Antibody Fv designs against a cyanobacterial DUF2288 protein

An aspartate on a short loop between helices stood out in this site on the DUF2288 domain-containing protein from Cyanophyceae. All structures and binding outcomes here were computed, and none was checked by experiment.

Target: MSQDLKQELTDMLAPADWAWISPHANRGAVVVVDPQLDLVEVGMAIATDNTAAVNHWIAEALITKPSPLQLEVWDQAAKKQFQSLIVQPFVLVQEAPVHEN

Starting Fv: VH: QVQLVQSGAEVKKPGSSVKVSCKASGGTLSNYRVSWVRQAPGQGLEWMGGIKPIYGVTNYAQKFQGRVTITADESTSTAYMELSSLRSEDTAVYYCARQKPYYWLFPDDDPDGEEIWGQGTTVTVSS VL: QSALTQPASVSASPGQSITISCTGTSSDGGNLNYVSWYQQHPGKAPKLLIFDVSKRPSGVSHRFSGSKSGNTASLTISGLQAEDEADYYCASDLGNLKFVFGTGTKVTVL

Predicted structure:
Amino acid sequence: MSQDLKQELTDMLAPADWAWISPHANRGAVVVVDPQLDLVEVGMAIATDNTAAVNHWIAEALITKPSPLQLEVWDQAAKKQFQSLIVQPFVLVQEAPVHEN
Amino acid sequence: QVQLVQSGAEVKKPGSSVKVSCKASGGTLSNYRVSWVRQAPGQGLEWMGGIKPIYGVTNYAQKFQGRVTITADESTSTAYMELSSLRSEDTAVYYCARQKPYYWLFPDDDPDGEEIWGQGTTVTVSS
Amino acid sequence: QSALTQPASVSASPGQSITISCTGTSSDGGNLNYVSWYQQHPGKAPKLLIFDVSKRPSGVSHRFSGSKSGNTASLTISGLQAEDEADYYCASDLGNLKFVFGTGTKVTVL
Repeated sequence: MSQDLKQELTDMLAPADWAWISPHANRGAVVVVDPQLDLVEVGMAIATDNTAAVNHWIAEALITKPSPLQLEVWDQAAKKQFQSLIVQPFVLVQEAPVHEN
Repeated sequence: QVQLVQSGAEVKKPGSSVKVSCKASGGTLSNYRVSWVRQAPGQGLEWMGGIKPIYGVTNYAQKFQGRVTITADESTSTAYMELSSLRSEDTAVYYCARQKPYYWLFPDDDPDGEEIWGQGTTVTVSS
Repeated sequence: QSALTQPASVSASPGQSITISCTGTSSDGGNLNYVSWYQQHPGKAPKLLIFDVSKRPSGVSHRFSGSKSGNTASLTISGLQAEDEADYYCASDLGNLKFVFGTGTKVTVL
């Protein structure tokens, strides 16, 4: 059961630009996931009602709603890329993995 | 306005099974936890198990593991609880409830914590 | 899996305040992080009074308040009224869809 769902979520990972994500943010459905977390593992915790893990991440600000500043910045960058995962009713989004500057 | 309407009262013999339905009208069950809770005459509330219908994820109280099966049909917005190998001590009122997971409510989201309960289904097990 | 322990009964006169305790069986107190409280009148389904330790659903009187200290959660009913005579249950969300109720407390208004 959990292994089948994990594979389904993994197969549903998709890149998305902000233009696609923005309407979901307007309806309050976007969850921003810190790059240090595995997006599928966060999706699994939400799907299986793992309240301890989810609430821990919320308390540590590792998953959040988009801030007003983030929305302002992203609204001016419609092609900004995210990794996305739909876990109804939420759309989980994660900025691309950290890179070396 | 969402309501949960349960199937009618049942009288069963020991050793048989019962399947109780719980239909949401005016709403959906998909993204919620649907819990089944029973209450024997003069006794407290007892959680039996739950399902998250959108993913088909279930979990059961240890006491009922192996005898209870909880399912959902999203096309009809209906959850079901089936209890097998009935005994006289299974005589109780059985409730369904649509519950929000606590993490569902980020601090600045909907603070209501609204929870919807069915009217209860009386199951009597007698020889 | 373990029941949450409540006193069997509590009574007080109209206008007084009462407190109902709810003690978890886990020594680490973890199973009380997401405590809720329910009121049940005879012949009726339970009604949610308090969730997430201390939050009230819309429409629930401010006379009901919840708190938690260590491994014990508490429901306080202030300004006791006749309609508060009912059974009260604490409950805890254990995660992974699991949920558990307390043993129940009968409140009698004298």

Numbering runs sequentially along each chain, not by an antibody scheme. At the start, that aspartate, target D49, lay against heavy-chain P101 and light-chain N96 and L97. Heavy-chain Y55 rested on target L5, A47 and V87, and heavy-chain F106 on target V31, I58 and K65.

1. Heavy-chain F106I with light-chain G95Y and N96T left predicted affinity about the same. In CDR-H3, isoleucine traded the ring's packing for a backbone hydrogen bond to target K65. In CDR-L3, the new tyrosine reached target A52, while threonine lost the backbone bond to target D49. Gains and losses may have cancelled, and the starting Fv remained the current lead.

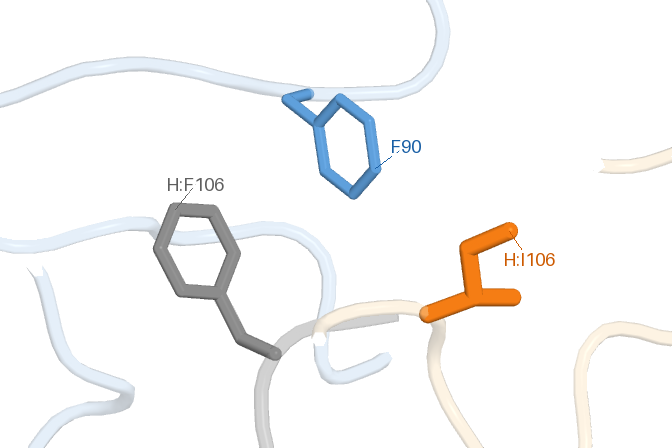
Heavy-chain F106I near target F90, with the old binder laid onto the new pose, the old side chain gray, the new one orange and target residues blue. In every panel, a dashed line is a polar contact in that particular model; only those that persist from model to model count as bonds in the text.

2. With heavy-chain V57M and light-chain N96D and L97E, predicted affinity fell sharply. The valine had touched target T48, and both light-chain residues had met target D49. No reliable pose emerged, but two added carboxylates beside an aspartate would plausibly repel it.

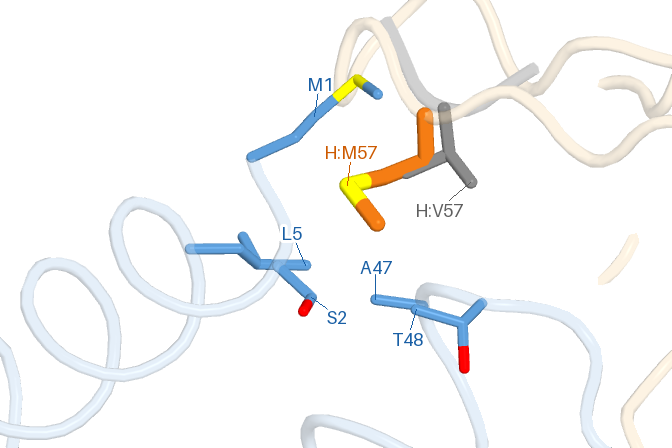
Heavy-chain V57M with target L5, A47 and T48.

3. The design carrying heavy-chain K52V and Y55I and light-chain N96L was predicted to bind much more weakly. In CDR-H2, the lysine and tyrosine had hydrogen-bonded to the target backbone at I46 and Q88, respectively. Their aliphatic replacements lacked polar groups and reach, a possible cause, though the complex was too uncertain to show new contacts.

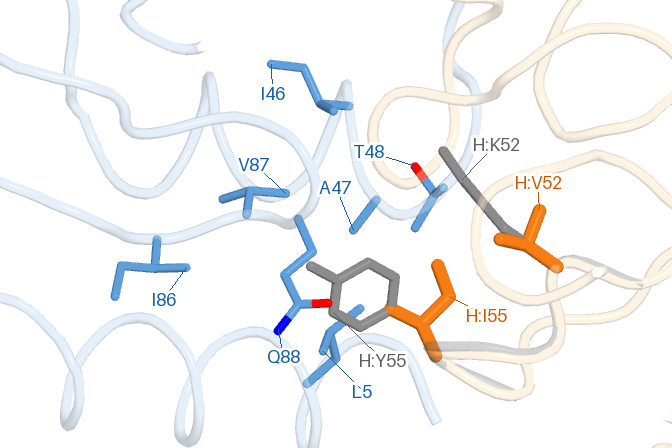
Heavy-chain Y55I and K52V laid onto the earlier pose, with target I46, A47, V87 and Q88.

4. Heavy-chain Y55I and F106V made the modelled interaction far weaker. Two aromatic rings, each covering its own largely nonpolar patch of the target, gave way to small branched side chains. The Fv could not be placed with confidence, perhaps because both patches lost cover at once.

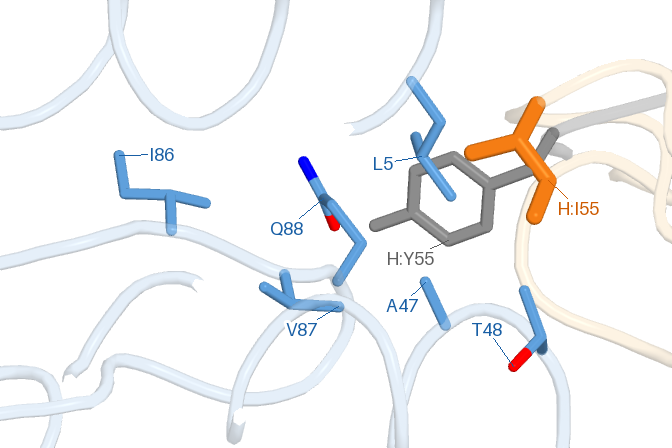
Heavy-chain Y55I with target L5, A47, V87 and Q88.

5. Predicted affinity fell with heavy-chain Y102H and light-chain G95Y. Both original residues had only grazed the target around T51, and the new pose was uncertain, so the contacts did not explain the loss.

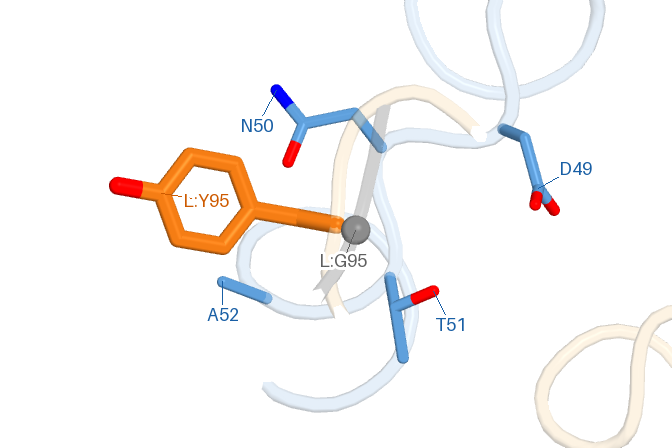
Light-chain G95Y with target D49, N50, T51 and A52.

6. Heavy-chain R33N and F106W strengthened the modelled interaction, and this design became the current lead. In CDR-H1, asparagine hydrogen-bonded to target D49, which arginine had hardly reached. The broader tryptophan ring kept target V31 and K65 and exchanged I58 for T64. Heavy-chain K52 also gave up its bond to target I46 and settled against A47. Either change could have supplied the gain.

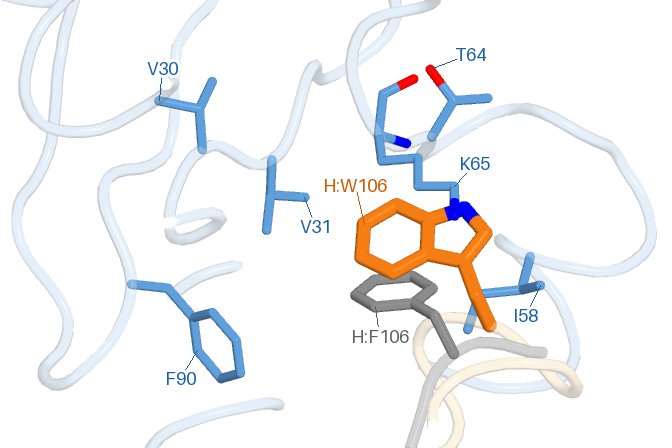
Heavy-chain F106W with target V31, I58, T64 and K65.

7. Combining heavy-chain Y55M and G56N with light-chain Y34W lowered predicted affinity steeply. The heavy-chain tyrosine had bonded to the backbone of target Q88 and the light-chain one to target N55, while the glycine had scarcely met the target. Without a dependable pose, losing the two phenol groups was only a plausible explanation.

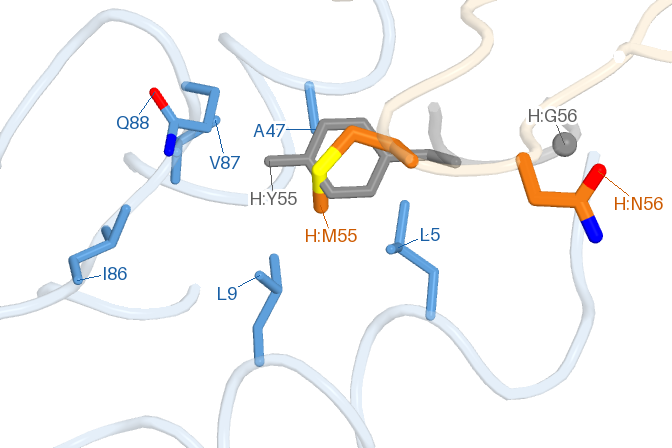
Heavy-chain Y55M and G56N with target L5, A47, V87 and Q88.

8. With heavy-chain K52V and G56F and light-chain N96L, the Fv was predicted to bind more weakly. The pose shifted, and valine lost the lysine's salt bridge to target D49 and most of its contact with A47. Phenylalanine only brushed target M1. Leucine kept the backbone bond to target D49 and added contact with N50, which left the missing lysine as the likeliest cause.

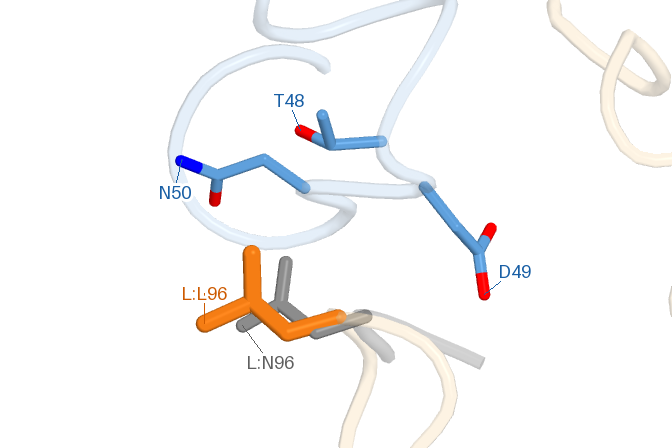
Light-chain N96L with target T48, D49 and N50.

9. Heavy-chain N33R, W104R and L105F raised predicted affinity, and all three were carried forward. The restored arginine at 33 now formed a salt bridge with target D49. Heavy-chain R104 lay against target N55 and bonded to it through its own backbone, where tryptophan had made little contact. Leucine at 105 had reached target I58 and F90; phenylalanine kept both and added V31, I63, T64 and K65. The ring appeared to fill a largely hydrophobic pocket, although its share of the gain was not isolated.

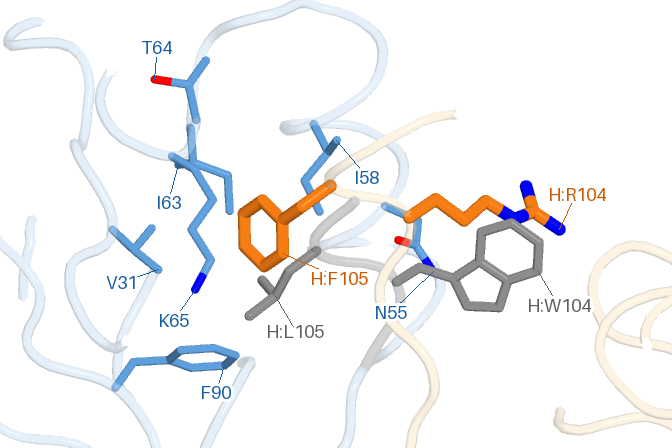
Heavy-chain L105F and W104R with target V31, N55, I58, I63 and F90.

10. After heavy-chain W106E and light-chain F99E, the design was predicted to bind more tightly and became the current lead. The tryptophan by then only skimmed target K65, as did the glutamate, and light-chain position 99 had no consistent target contact in either form. Heavy-chain R33 gained packing against target D49. A negative charge near target K65 may have helped, but direct contacts explained little.

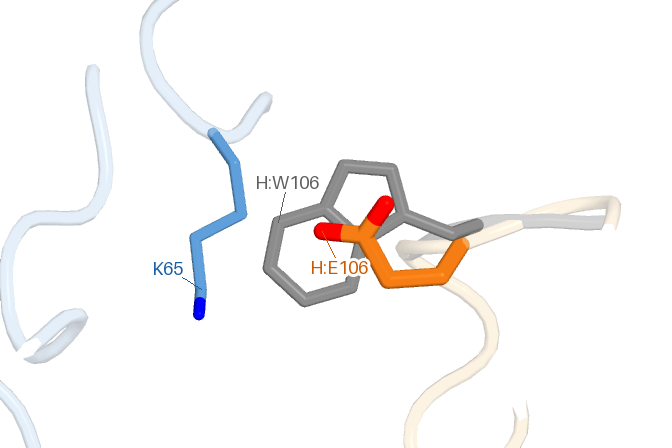
Heavy-chain W106E with target K65.

11. Heavy-chain F105I and light-chain D93N brought a large fall in predicted affinity. Isoleucine still touched target V31, I58, T64 and K65 but missed I63 and F90. The asparagine's new hydrogen bond to target T51 did not compensate. The pocket seemed to need the size and flat shape of a ring as well as hydrophobicity.

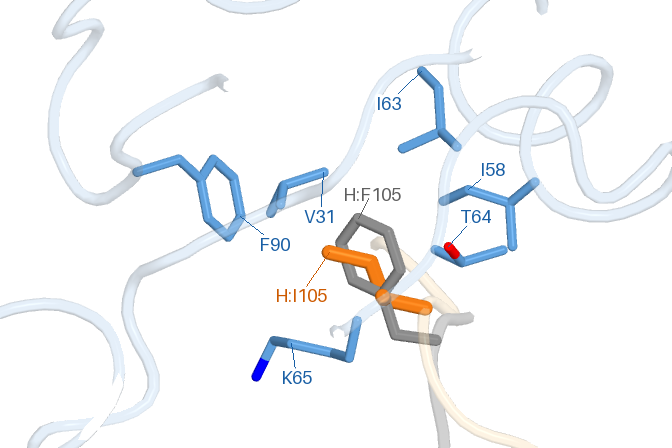
Heavy-chain F105I with target V31, I58, I63 and F90.

12. With heavy-chain Y55Q, Y103Q and F105T, the modelled interaction became much weaker. Glutamine at 55 kept the bond to target Q88 but lost L5 and V87. Glutamine at 103 swapped packing against target T51, V54 and F90 for hydrogen bonds to I46 and D49. Threonine retained only target V31 and F90. Extra polar bonds apparently could not replace the surface that three rings had buried.

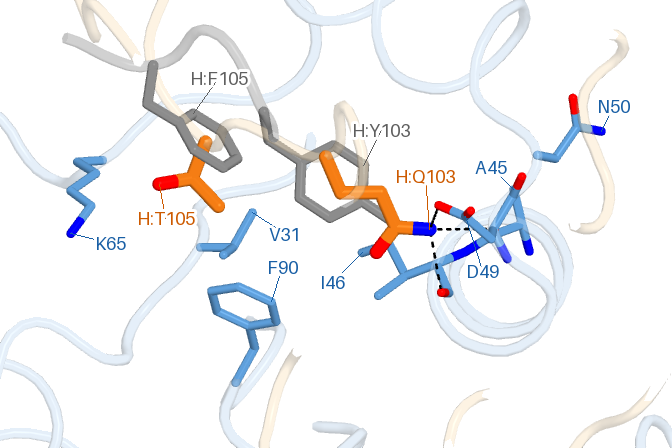
Heavy-chain F105T and Y103Q with target V31, I46, D49 and F90.

13. Heavy-chain F105S paired with light-chain D93L was predicted to bind far more weakly. The aspartate had made only glancing contact with target T51, whereas the phenylalanine had spanned the pocket. A small, polar serine probably left that space unfilled, though there was no trustworthy pose to confirm it.

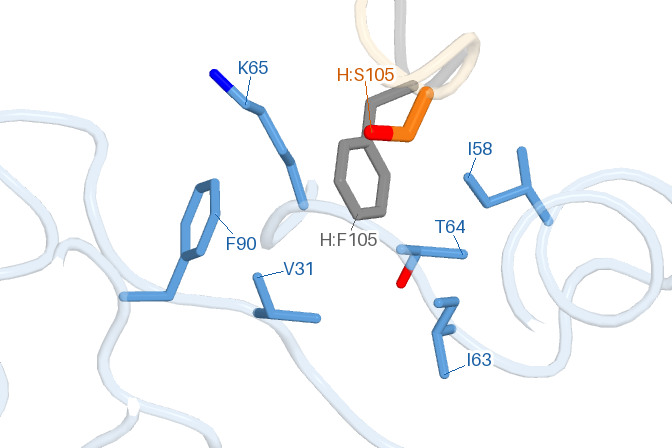
Heavy-chain F105S with target V31, I58, I63 and F90.

14. Heavy-chain R104W and F105L restored two starting residues, and predicted affinity dropped sharply. Each now rested on target I58 alone. The backbone bonds from heavy-chain positions 102 and 104 to target N55 disappeared, and heavy-chain Y103 lost target F90. This reversal supported the value of the pair introduced in design 9, without separating its members.

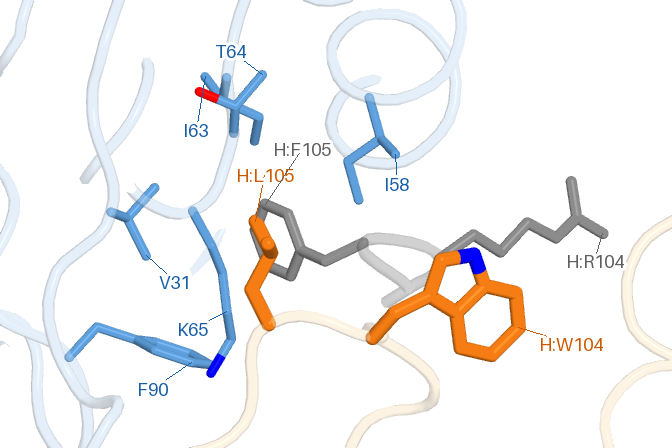
Heavy-chain F105L and R104W, with the old binder laid onto the new pose, beside target V31, I58, K65 and F90.

15. Heavy-chain Y55K and R104M with light-chain L97H greatly weakened the modelled interaction. The original residues had engaged the target's L5, A47 and V87 patch, N55 and D49, respectively. The new contacts could not be resolved, but a charged lysine seemed poorly suited to the tyrosine's nonpolar patch.

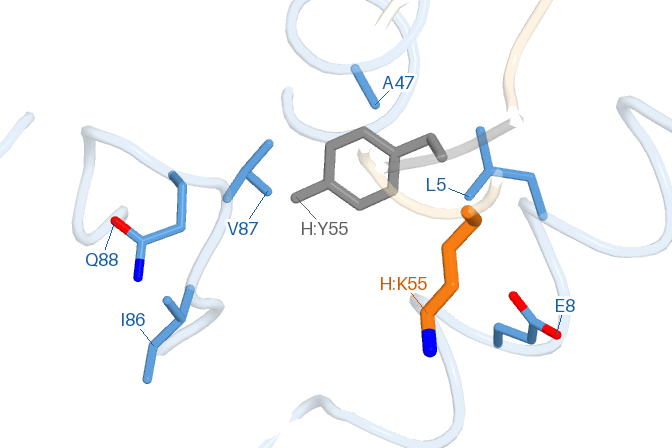
Heavy-chain Y55K with target L5, E8, A47, V87 and Q88.

Design 10 was the best overall, with a confidently modelled interface and much higher predicted affinity than the starting Fv. It differed from the start by heavy-chain W104R, L105F and F106E and light-chain F99E, since heavy-chain position 33 had returned to arginine.

Final Fv: VH: QVQLVQSGAEVKKPGSSVKVSCKASGGTLSNYRVSWVRQAPGQGLEWMGGIKPIYGVTNYAQKFQGRVTITADESTSTAYMELSSLRSEDTAVYYCARQKPYYRFEPDDDPDGEEIWGQGTTVTVSS VL: QSALTQPASVSASPGQSITISCTGTSSDGGNLNYVSWYQQHPGKAPKLLIFDVSKRPSGVSHRFSGSKSGNTASLTISGLQAEDEADYYCASDLGNLKEVFGTGTKVTVL

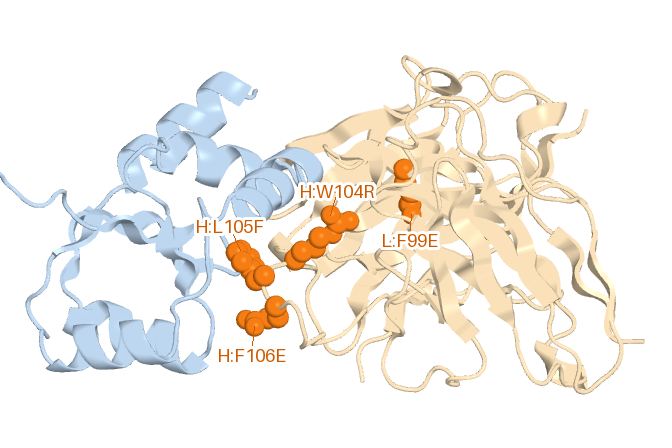
The whole final complex, with the target pale blue, the binder pale orange and side chains that differ from the start as orange spheres.

The predictions favored aromatic side chains on the target's nonpolar surfaces. Heavy-chain F105 occupied the pocket lined by target V31, I58, I63 and F90, and heavy-chain Y103 covered target T51, V54 and F90. Heavy-chain Y55 combined packing against target L5, A47 and V87 with a hydrogen bond to the Q88 backbone. The predictions also favored positive partners for target D49, supplied by heavy-chain R33 and K52, and a CDR-H3 backbone able to bond to target N55, as seen with heavy-chain R104. Once heavy-chain F105 was present, position 106 needed no ring.

The predictions disfavored aliphatic or polar replacements for heavy-chain Y55 and F105, valine in place of heavy-chain K52, and acidic residues at light-chain 96 and 97 beside target D49. Every design combined several changes, so these preferences remained inferences, best supported at heavy-chain positions 55 and 105.